# Substitutions in a minibinder against dephospho-CoA kinase

The target was dephospho-CoA kinase from Clostridia, the enzyme that catalyses the last step of coenzyme A synthesis. The site was a largely helical surface that mixed hydrophobic and charged side chains.

Target sequence: MVIGLTGGIASGKSTVSSLLKKLGAYIIDVDEIGRDVVEKGEKAYNEIVDYFGKDILLPDGQINRKALGHIVFSDRDKLNKLNSITHPHIIDRVKDIISECKSKGIEIMVVDAAILIEMGLHSICDIVWLVKVDKNIQLHRLMERDHYSYEEANNRIMAQYSDEKKAQFADVIIDNKGTFEELEEEVKKQWTKIVSECQKGRNC

Starting minibinder, 73 residues: MSEKAKKLEKKVEGMSIVDAQRALNKAYIDKKVSLEEYYELAQIIGANFAASKESEQERRQRESLASVFRPPN

Modelled complex:
């Protein structure tokens, strides 16, 4: 069983991911994979260096992600090139990890990605969970906890597919509208369904 | 390019860059395109996008696909 876990910024996705880990799921952190596939020695590293040149390297030969970020976020053609280089390698790594987990008898995995749907990774998953929260709560969290202005917070929310668009791809919606205890109860409820279906269907 | 790759090129015509990238990634996941075809299609999608107008929301969505390279904050 492969669960795709996604949610908008400040939705509580990381809290749900942590709860699933405690319940026994193997977490595949796509942000971590995105960093891993561009490390020295990886195929994407070579392709990035071939295209962008050696000036984007740190003294130890690793990619200076901040320097590369400054280049690509000021040049849309270079950003599109970077995405086209990295995405197939991220996809392959996620598939490889899933295959390895299955060979080790791990029955329940979570593909944890904020951009799960935007990147097409939902197609790898058996079931998609969307963690959503009211936009006013997202804004409050971004402005209060992360010290963004209203405009900055709103821009970050708008940088992803809307919850409405994401919901079109979701099989389960976790509405994080209440307390942590309410969220934990809903996650445990949905987990029980997953465990029951995995035992019946042997989807793992 | 294969016939599947040519069909995909036609399908993504007129899509936003994010929607086109998602469609390309899905085709790669499903093994309908090779890695070489992926790179060719990504270049074509990028060139078509360069010739089009982009809304502010579409720009923000495109930039989110490379979030691991975005500075904190």

All structures and binding outcomes here were predicted by computation, with no measured affinities behind them. Each design made substitutions in the parent sequence, meaning the best binder up to that point.

## 1. Positions 29, 38 and 68

Changing I to L at position 29, Y to W at position 38 and V to Y at position 68 made the modelled interaction much weaker. In the parent, binder I29 lay against target I91, K95, S123 and I124, binder Y38 against target S84 and P88, and binder V68 against target G34 and R35. The variant could not be placed reliably, leaving the cause unclear.

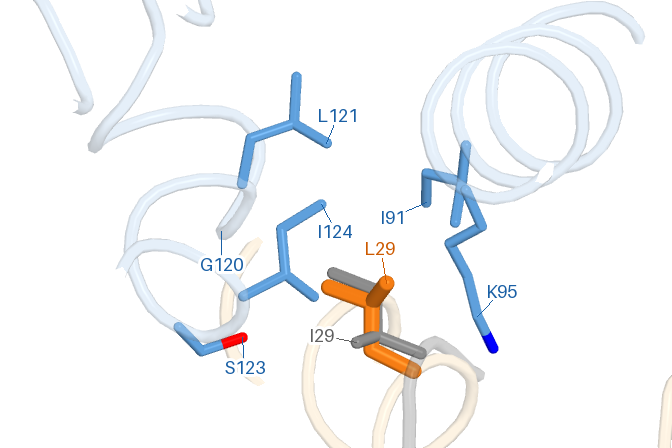
I to L at position 29 near target I91, K95 and I124, with the old side chain gray, the new one orange and target residues blue. The close-ups each come from a single predicted structure, whose polar contacts are dashed; some don't hold up in repeat predictions, and the text doesn't count them.

## 2. Positions 19, 39 and 68

Together, D to S at position 19, Y to R at position 39 and V to K at position 68 were predicted to be neutral. Binder position 19 lost its hydrogen bond to target Y161 and salt bridge to target K165. Binder R39 replaced a hydrogen bond to target E47 with a salt bridge, and binder K68 paired with target D31. Gains and losses may have cancelled, and the parent sequence stayed.

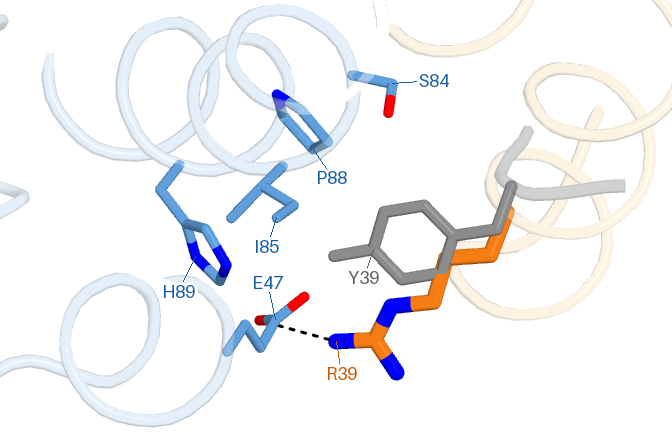
Y to R at position 39, with target E47, S84 and P88.

## 3. Positions 29, 60 and 65

The substitutions I to Y at position 29, R to K at position 60 and L to R at position 65 were predicted to be strongly deleterious. Binder L65 had rested on target H87 and E118, and binder R60 had hydrogen-bonded to target N155. No dependable pose emerged, so crowding by the tyrosine or an ill-placed charge at binder position 65 remained guesses.

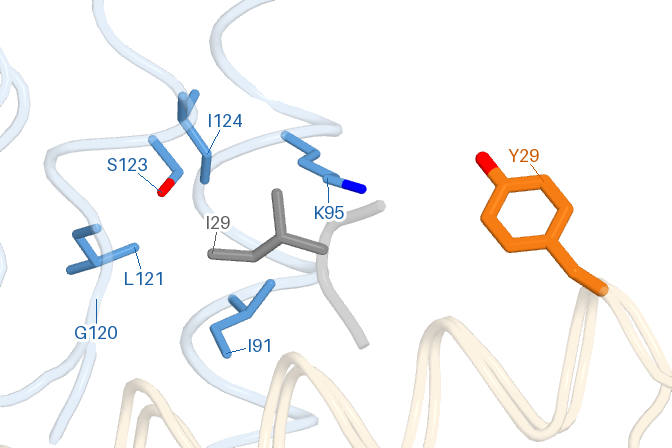
I to Y at position 29, overlaid on the parent's pose beside target I91, K95 and I124.

## 4. Positions 25, 28 and 52

With N to F at position 25, Y to F at position 28 and S to T at position 52, the modelled interaction became far weaker. In the binder's second helix, N25 had hydrogen-bonded to target H87 and the M119 backbone, and binder Y28 to target D92. Phenylalanine side chains cannot make these bonds, a plausible cost, although the variant's placement was too uncertain to check.

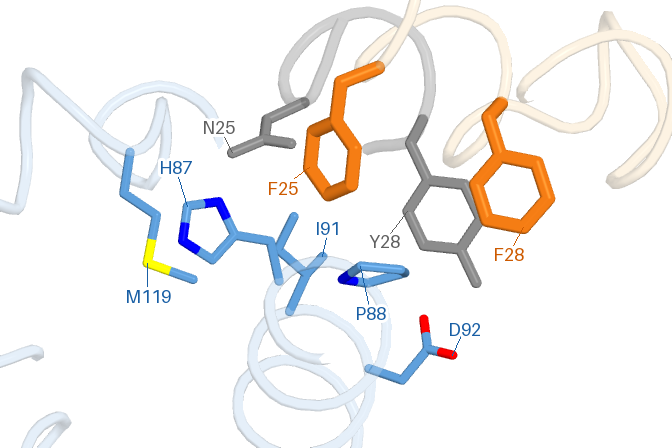
N to F at position 25 and Y to F at position 28, overlaid on the parent's pose with target H87, D92 and M119.

## 5. Positions 60 and 62

The modelled interaction got stronger with R to I at position 60 and R to F at position 62. In the binder's fourth helix, I60 kept contact with target A159 but gave up target N155. Binder F62 lay against target L79 and N80, whereas the arginine had met target R76 and L79. Removing a positive charge beside target R76 and offering the leucine a ring may have helped, as may a new salt bridge from binder E54 to target R76. This design became the parent sequence.

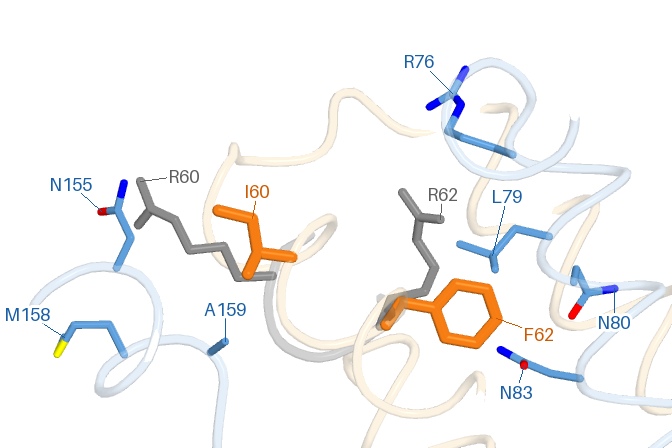
R to F at position 62 and R to I at position 60, with target R76, L79, N80 and A159.

## 6. Positions 22, 69 and 72

Changing R to A at position 22, F to Y at position 69 and P to A at position 72 left the modelled interaction about the same. Binder R22 had contacted target I117, E118 and H122 and hydrogen-bonded to target Y161, while alanine only grazed that patch. Relief of repulsion from target K165 may have compensated. Binder Y69 kept a ring against target R65, G69 and F73, and the lost proline had made little contact. Nothing was carried forward.

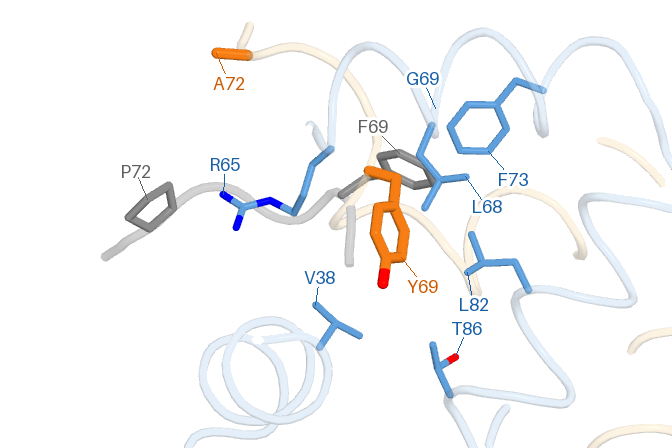
F to Y at position 69 and P to A at position 72, with target R65, G69 and F73.

## 7. Positions 60 and 70

A design with I to L at position 60 and R to D at position 70 was predicted to be neutral and was not kept. Binder L60 reached target N155 as well as A159. Binder position 70 lost its salt bridge to target D31 and backbone hydrogen bond to target R35, suggesting that these loop contacts were dispensable.

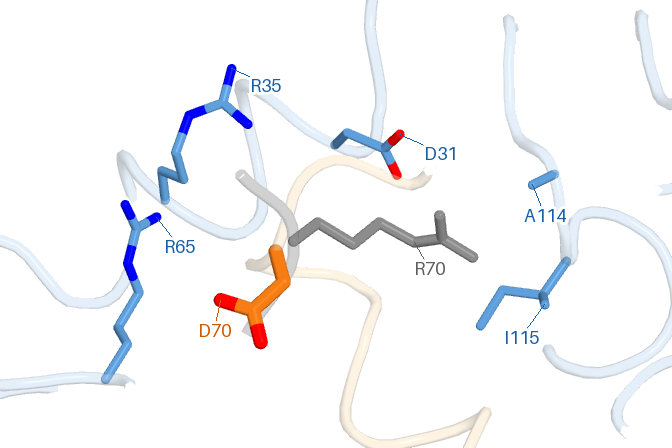
R to D at position 70, with target D31, R35 and R65.

## 8. Positions 18 and 49

After V to A at position 18 and F to D at position 49, the modelled interaction got weaker. Binder A18 no longer reached target E118 and Y161. Binder D49 formed a salt bridge with target R76, replacing the ring's packing and a backbone hydrogen bond. The charge pair apparently did not repay the packing lost across the two positions.

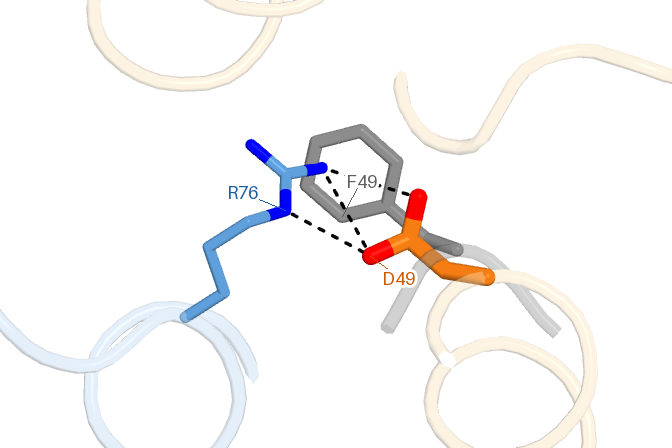
F to D at position 49, beside target R76.

## 9. Positions 22, 46 and 69

The combination of R to N at position 22, G to S at position 46 and F to D at position 69 was predicted to be deleterious. Binder N22 hydrogen-bonded to the target I117 backbone, and binder S46 to target D77. Binder F69 had nestled among target R65, L68, G69, V72, F73 and L82, but aspartate retained only the arginine, forming a salt bridge. Vacating that hydrophobic pocket probably outweighed the new polar bonds.

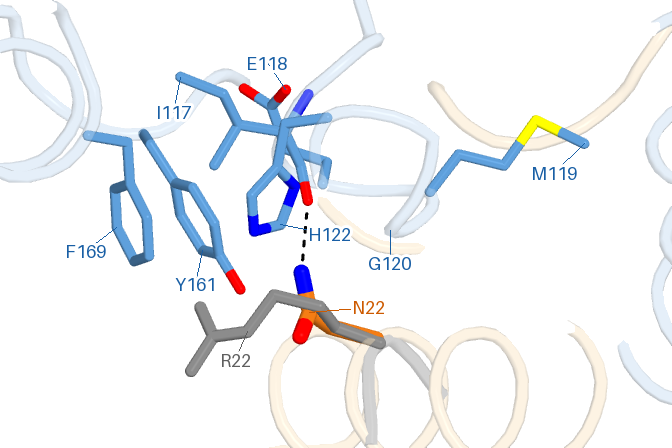
R to N at position 22, with target I117, E118, H122 and Y161.

## 10. Positions 28 and 50

Changing Y to E at position 28 and A to S at position 50 greatly weakened the modelled interaction. Binder Y28 had covered target P88, I91 and D92, while the binder A50 backbone had bonded to target R76. Glutamate would remove the ring and bring a negative charge near target D92, but there was no trustworthy pose to support this explanation.

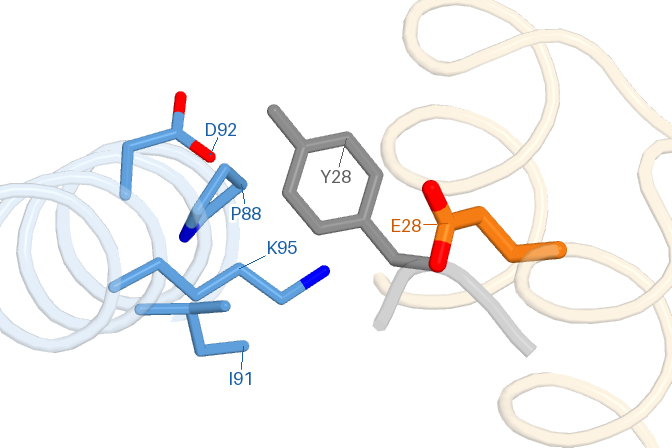
Y to E at position 28, overlaid on the parent's pose with target P88, I91 and D92.

## 11. Positions 22 and 60

The modelled interaction hardly changed with R to Q at position 22 and I to R at position 60, and the parent sequence was retained. Binder Q22 still met target E118 and H122 and hydrogen-bonded to the target I117 backbone. Binder R60 lay against target N155 and A159. Tolerance of this reversion hinted that binder F62 mattered more in design 5, though the accompanying substitution prevented a clean test.

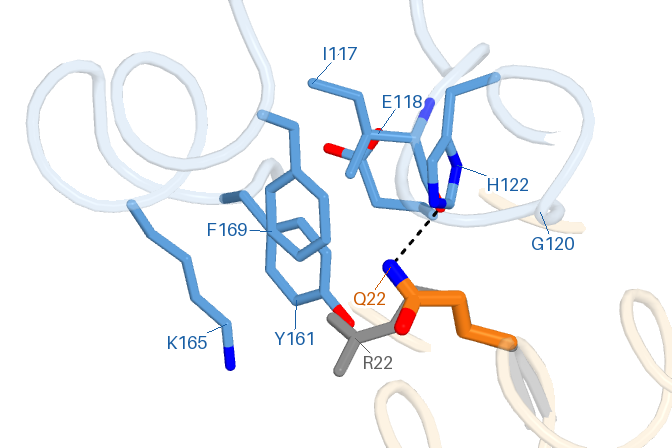
R to Q at position 22, with target I117, E118, H122 and K165.

## 12. Positions 66 and 69

Pairing A to H at position 66 with F to I at position 69 was predicted to be highly deleterious. Binder H66 gained contact with target L79 and L82 and a hydrogen bond to target N83. Binder I69, however, lost target R65, V72 and L82, and binder L65 stopped packing against target H87. The branched side chain may have filled the pocket poorly, or histidine may have displaced the loop.

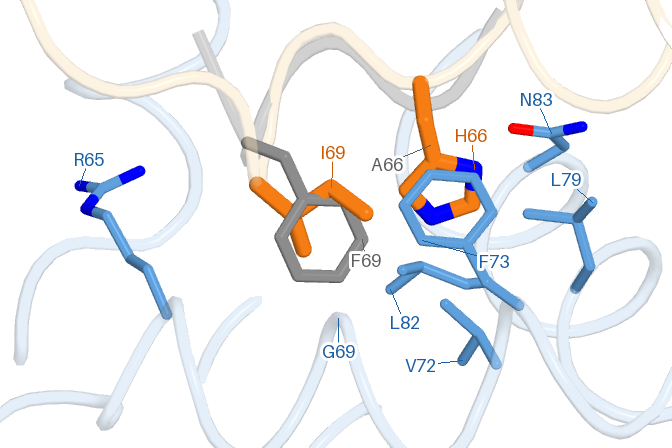
F to I at position 69 and A to H at position 66, with target F73, L79, L82 and N83.

## 13. Positions 28, 38 and 54

With Y to W at position 28, Y to V at position 38 and E to R at position 54, the modelled interaction weakened sharply. Both binder tyrosines had rested on target P88, and binder E54 had paired with target R76. Altered packing around the proline and repulsion between arginines were both plausible, but the variant had no reliable binding geometry to inspect.

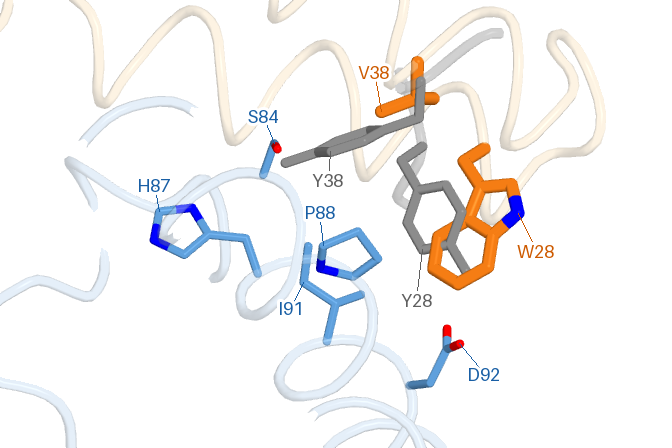
Y to W at position 28 and Y to V at position 38, overlaid on the parent's pose with target S84, P88 and D92.

## 14. Positions 29 and 72

Introducing I to W at position 29 and P to W at position 72 was predicted to be strongly deleterious. Binder W29 still touched target I91, K95 and I124 but lost the backbone hydrogen bond to that lysine, which now also lay near binder K31. Binder W72 leaned on target R35. The bulk at position 29 may have shifted the helix, though these modest contact changes did not fully explain so large a loss.

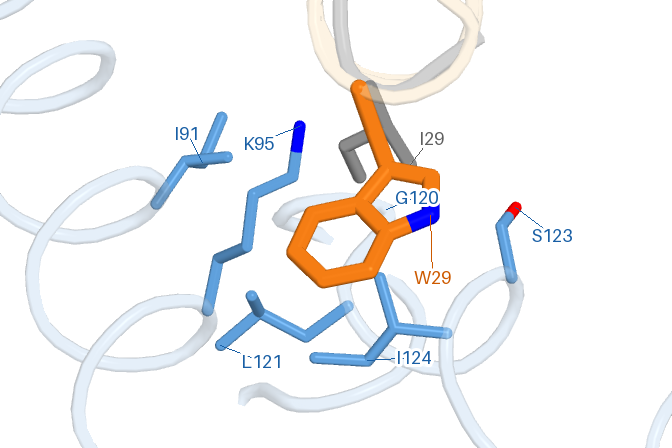
I to W at position 29, with target I91, K95 and I124.

## 15. Positions 64, 67 and 68

The substitutions S to A at position 64, S to F at position 67 and V to I at position 68 were predicted to be beneficial. Where serine had only skimmed the surface, binder F67 settled among target V30, G34, H87, I90, I115 and M119. Binder I68 kept target V38 and its backbone bond to target R65, and extended to target I63 and L68. Binder position 64 remained peripheral. Fuller hydrophobic packing by the loop was the likely reason, although no substitution was tested alone. All three were kept.

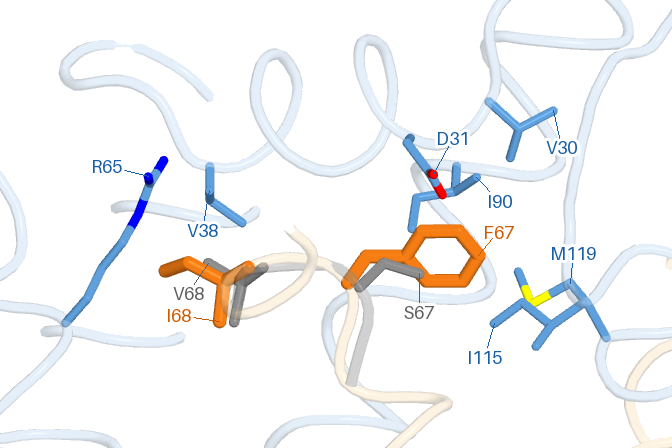
S to F at position 67 and V to I at position 68, with target V30, V38, I90, I115 and M119.

## The resulting binder and what the predictions favored

Design 15 was the best overall, with a modelled interaction far stronger than that of the start. It carried I60 and F62 from design 5, plus A64, F67 and I68.

Final sequence: MSEKAKKLEKKVEGMSIVDAQRALNKAYIDKKVSLEEYYELAQIIGANFAASKESEQERIQFEALAFIFRPPN

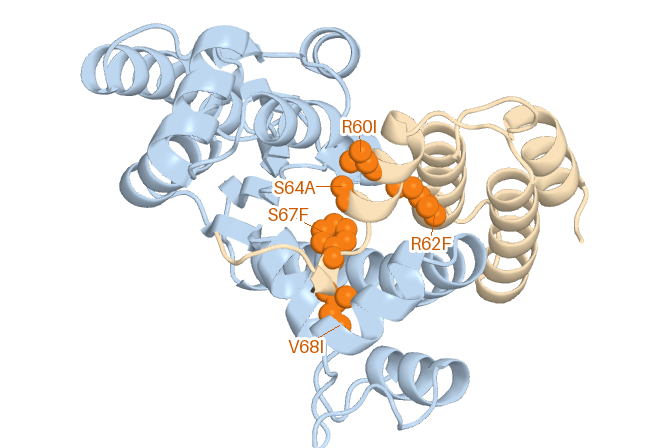
The final complex, with the target pale blue, the binder pale orange and side chains that differ from the start as orange spheres.

The predictions favored a binder loop that filled the target's hydrophobic recesses: phenylalanine at position 67, isoleucine at 68 and an aromatic ring at 69, where tyrosine was tolerated but designs with aspartate or isoleucine fared worse. Nearby, they favored binder F62 against target L79.

In the binder's second helix, they favored keeping N25 for its hydrogen bonds, Y28 for both its ring and its hydroxyl, and the compact I29 against target I91 and I124, with Y38 of the binder's third helix on target P88. Every design that altered these residues was predicted to bind far more weakly, though always with other substitutions present. Binder positions 22, 60 and 70 were more permissive. The predictions argued against large rings at binder position 29, and against giving up packing at positions 18, 49 or 69, even when a salt bridge was gained in exchange.